# Tuning a minibinder against a Vibrionales helix-turn-helix domain

The target is a DNA-binding helix-turn-helix domain-containing protein from Vibrionales, possibly just one domain of it.

Target sequence: MNNHLSPIDKNHLKKLLRLELDPTWSDSLSATPDMSWVTPIVLETLFTELMIHTRGNQTKAAKMLGINRGNLSSKIKRISNREL

The starting design is a 93-residue helical minibinder: SKEYKKIVKKLEKAFKKSEKRFNKIKKSGSDDYKKVEGIFLNHAKKYNDLEDEALDFGPNSPEFKAFDKKFSKKYEKRMDRYLKRLEKIEKNQ

The site runs from target T48 to L84, with hydrophobic side chains (M51, I52, I76, I79), a loop (R55 to N57) and basic residues (R69, K77). The binder meets it mainly with helices 2 and 3. All structures and binding outcomes here come from computation, with nothing measured.

## Round 1: K45T

Binder K45, on helix 2, hydrogen-bonds to target S73 and lies against target K77. With threonine, predicted affinity rises. T45 still touches K77 and hydrogen-bonds to target Q58, while binder D49 gains a salt bridge with K77. Removing a positive charge beside a target lysine probably helps. The change stays.

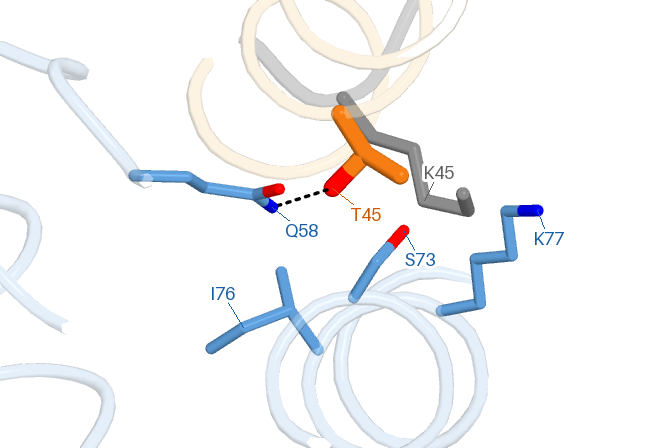
K45T near target Q58, S73 and K77, with the old side chain gray, the new one orange and target residues blue. Only one of the repeated predictions is pictured each time, with dashes for its possible hydrogen bonds; a bond that most other predictions lack is treated as absent in the text.

## Round 2: L83I

Binder L83, on helix 3, rests against target I52 and R55. Isoleucine is predicted to weaken binding sharply. It keeps both contacts, but binder F40 loses target R55 and G56, so the different branching may disturb neighbouring packing in this design. Leucine remains.

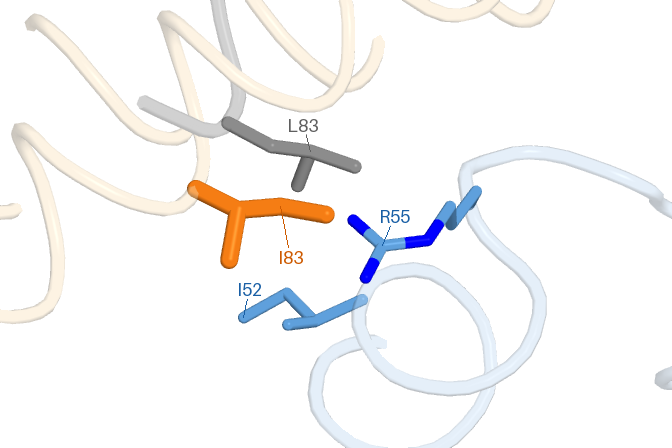
L83I beside target I52 and R55.

## Round 3: N48I

Binder N48 hydrogen-bonds to the backbone of target G56 and Q58. The change is predicted to be very harmful, and no reliable complex emerges. Isoleucine's side chain cannot form those bonds, which likely explains the loss.

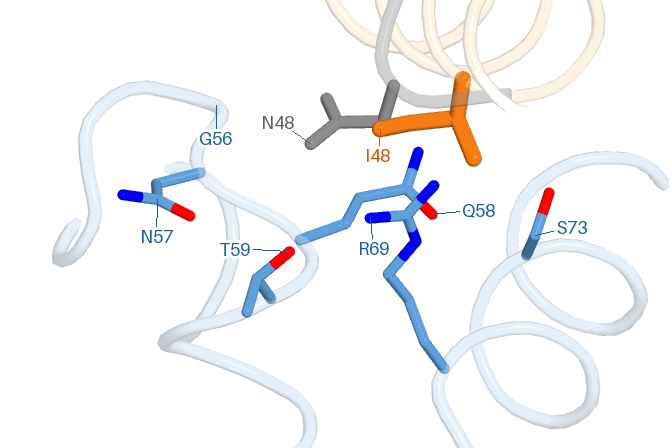
N48I near target G56, N57 and Q58.

## Round 4: G38S and Y75F

Binder G38 grazes target S80, E83 and L84, and binder Y75 hydrogen-bonds to the backbone of target G56. Predicted affinity falls steeply, with no dependable pose. Serine adds bulk and phenylalanine lacks the bonding hydroxyl, so either could be responsible.

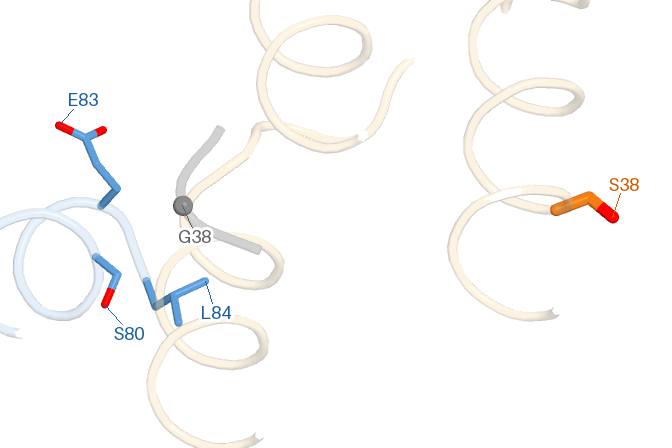
G38S, overlaid on the earlier pose, near target S80, E83 and L84.

## Round 5: R21V and N42T

Binder R21, on helix 1, and N42 both touch target L84. The pair is predicted to weaken binding. T42 keeps its contact, but V21 has none that persists. Lost reach is a plausible cause, though the changes are not separated.

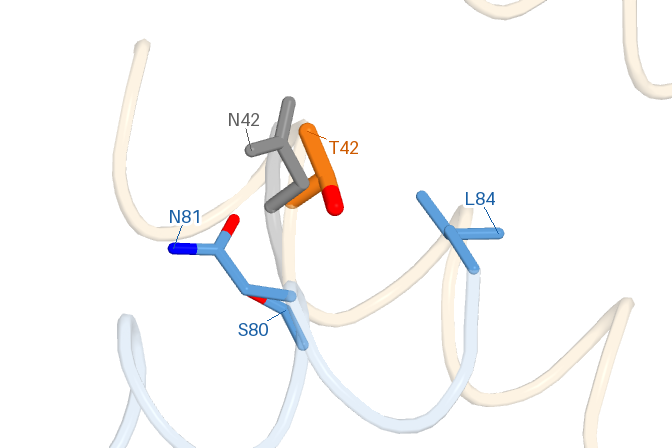
N42T near target S80, N81 and L84.

## Round 6: N42Y and A44V

Binder N42 touches target L84, and binder A44 sits against target G56. Predicted affinity falls. Both contacts survive and others appear, but binder F40 loses target R55 and G56, and binder N48 stops packing against target Q58. The larger side chains may nudge helix 2 off the loop.

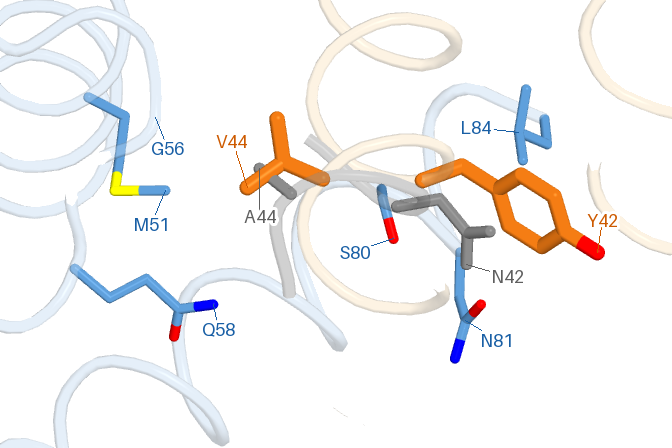
N42Y and A44V near target G56, Q58 and L84.

## Round 7: R21N, L41M, N42Q and N48K

Binder R21 and N42 touch target L84, L41 nestles against target M51, I76 and I79, and N48 bonds to the target backbone. Together the changes are predicted to be very harmful, leaving the placement uncertain. Round 3 makes the loss of N48 a suspect, without clearing the others.

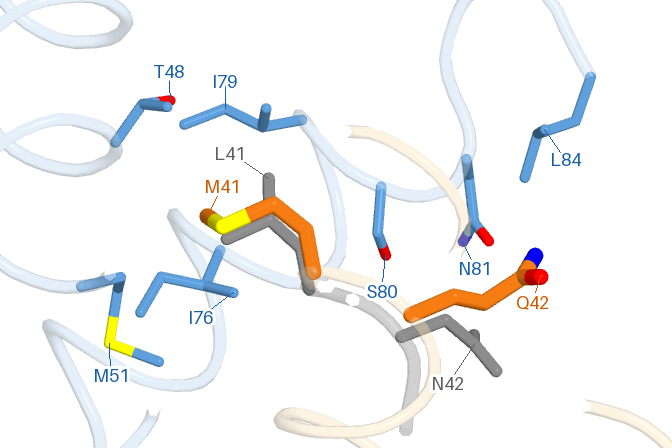
L41M and N42Q near target M51, I76, I79 and L84.

## Round 8: A44S and E76Q

Binder A44 lies against target G56, while binder E76, on helix 3, makes no lasting contact. This pair is predicted to strengthen binding. S44 only brushes target M51, G56, Q58 and I76, Q76 brushes target R55, and binder E37 gains packing against target E83. These light contacts do not readily explain the gain. Both changes join K45T in the best design so far.

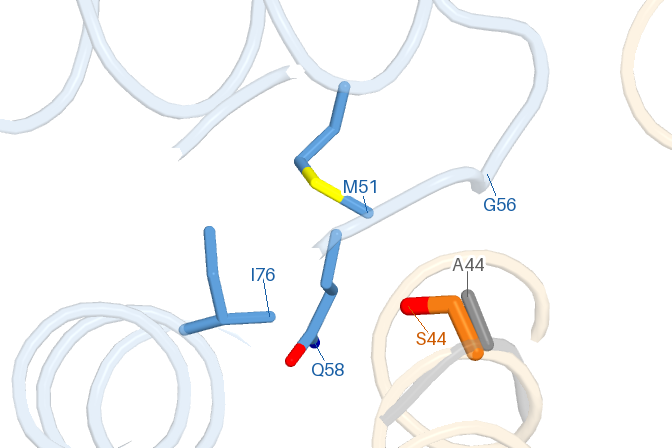
A44S near target M51, G56, Q58 and I76.

## Round 9: G38S

The backbone of binder G38 now hydrogen-bonds to target E83. Serine alone brings a large drop in predicted affinity and no convincing pose. The helices probably approach too closely here to welcome a side chain, which could also account for round 4.

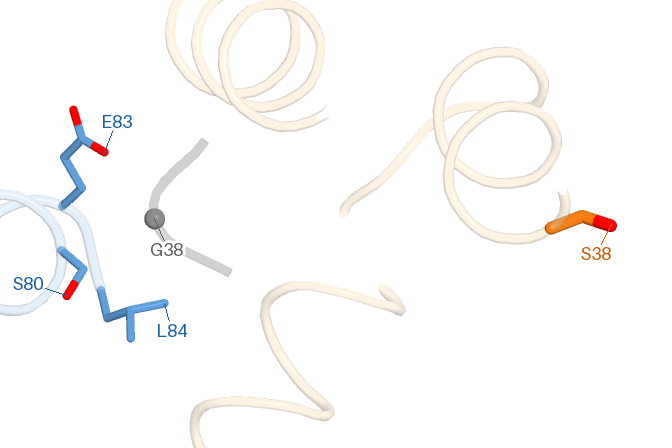
G38S, overlaid on the earlier pose, beside target S80, E83 and L84.

## Round 10: L83I

Binder L83 still contacts target I52 and R55, now in a design carrying S44 and Q76. The change is predicted to be harmless, with no clear gain, and is not kept. I83 holds both contacts. Binder F40 again loses target R55, but binder Q76 bonds to that residue's backbone and binder M79 packs against it, perhaps compensating as they did not in round 2.

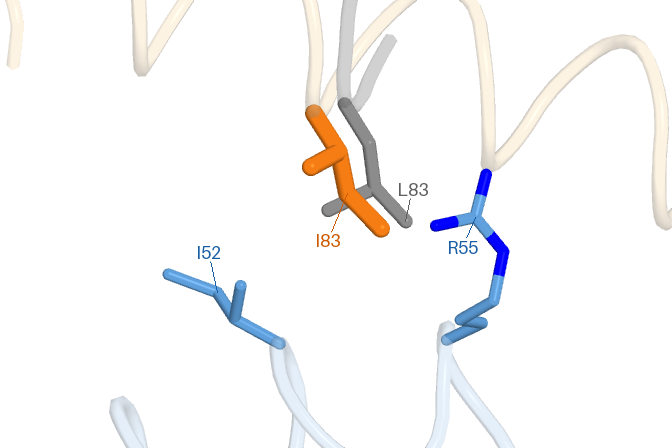
L83I next to target I52 and R55.

## Round 11: E37N, N42I, D52N and L83Y

Binder E37 touches target T48 and the like-charged E83, N42 touches target L84, D52 forms a salt bridge with target R69, and L83 meets target I52 and R55. Predicted affinity falls heavily, and the binder finds no settled position. The lost charge pair or the bulky tyrosine might be responsible, but no change is isolated.

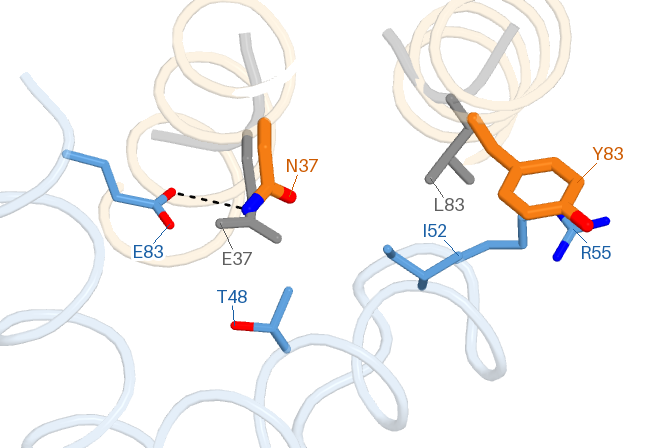
E37N and L83Y near target T48, I52, R55 and E83.

## Round 12: K46D and L83I

Binder K46 has no persistent target contact, while L83 leans on target I52 and R55. The combination is predicted to weaken binding greatly, and yields no trustworthy complex. Since L83I alone was neutral in this design, suspicion falls on K46D or the pairing. The contacts offer no explanation.

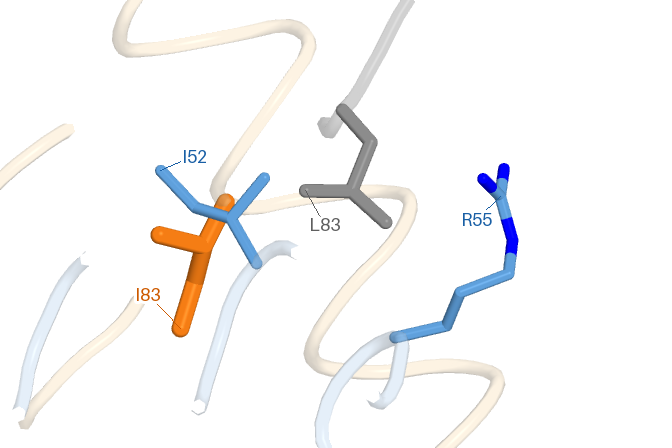
L83I, overlaid on the earlier pose, near target I52 and R55.

## Round 13: E37Q and G38S

Binder E37 touches target T48 and E83, and the G38 backbone bonds to that same glutamate. These changes are predicted to be very harmful. Q37 retains only T48, and S38 presses against target S80, E83 and L84 without the backbone bond. Removing the like charge evidently does not rescue the serine.

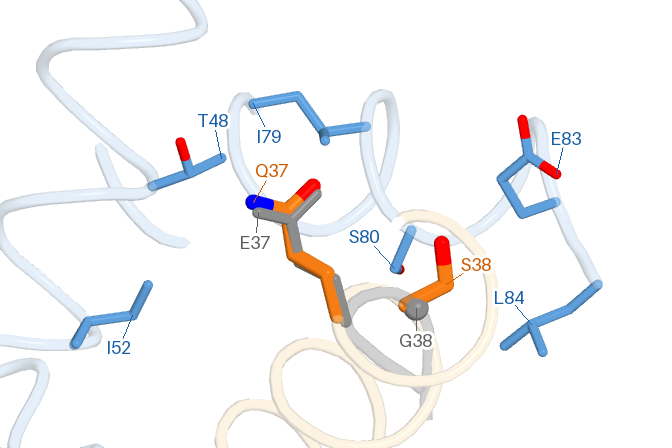
E37Q and G38S near target T48, S80, E83 and L84.

## Round 14: K34L and L41I

Binder K34 forms a salt bridge with target E83, and binder L41 fits against target M51, I76 and I79. Predicted affinity plunges, and no reliable pose remains. Leucine cannot make the salt bridge, and beta-branched isoleucine may fit the hydrophobic patch poorly. Either could matter.

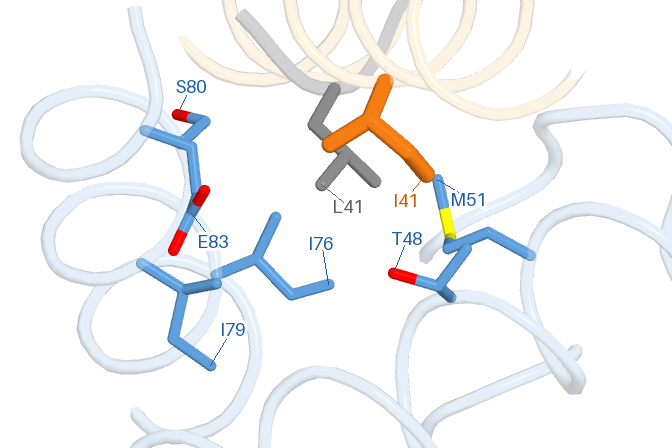
L41I near target M51, I76 and I79.

## Round 15: H43L, D52E, S72G and L83I

Binder H43 and S72 make no sustained target contact, D52 pairs with target R69, and L83 touches target I52 and R55. The set is predicted to be helpful, and all four are carried forward. E52 keeps the salt bridge, I83 keeps its contacts, and L43 and G72 stay off the target. Binder M79 gains target G56, while binder F40 loses target R55. Glutamate's longer reach might suit R69, but no single change can take the credit.

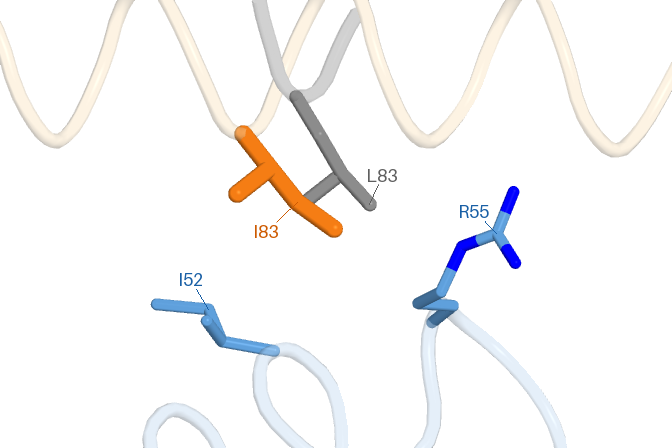
L83I alongside target I52 and R55.

## Round 16: N42G and D80Q

Binder N42 touches target L84, and binder D80 forms a salt bridge with target R55. Binding is predicted to weaken severely, so both are discarded. G42 only skims target S80 and L84, Q80 makes no stable contact, and binder E37 and G38 lose target E83. The missing salt bridge and a helix loosened by glycine are both plausible causes.

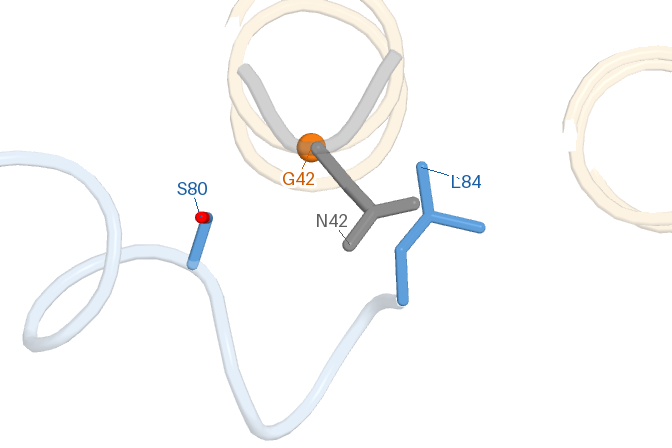
N42G near target S80 and L84.

## What this target wants

The best design overall comes from round 15 and carries H43L, A44S, K45T, D52E, S72G, E76Q and L83I. Its modelled interface is confident, and its predicted binding is far better than the starting design's.

Final sequence: SKEYKKIVKKLEKAFKKSEKRFNKIKKSGSDDYKKVEGIFLNLSTKYNDLEEEALDFGPNSPEFKAFDKKFGKKYQKRMDRYIKRLEKIEKNQ

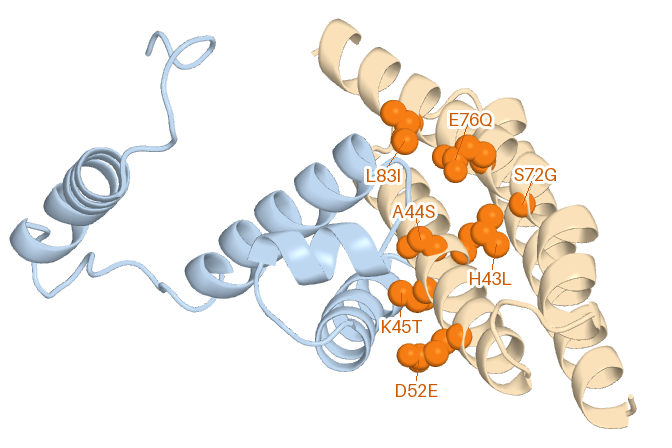
The final complex, with the target pale blue, the binder pale orange and changed side chains as orange spheres.

The predictions favor a hydrophobic centre, with binder F40 against target M51 and I52, and binder L41 against target M51, I76 and I79. Binder position 83 covers target I52 and R55 with leucine or, depending on the rest of the design, isoleucine.

Around that centre, they favor polar partners for the target loop's backbone in binder N48, Y75 and Q76. Acidic binder residues meet the target's arginines, D49 and E52 at R69 and D80 at R55. Binder R21 and N42 cover target L84, and binder K34 lies against target E83. Several of these were never varied alone, so their individual importance is inferred.

Where the surfaces come close, the predictions favor glycine at binder 38 and a small residue at binder 44. The clearest things to avoid are serine at binder 38, isoleucine in place of binder N48, and lysine at binder 45, where neutral threonine appears to suit target K77 better.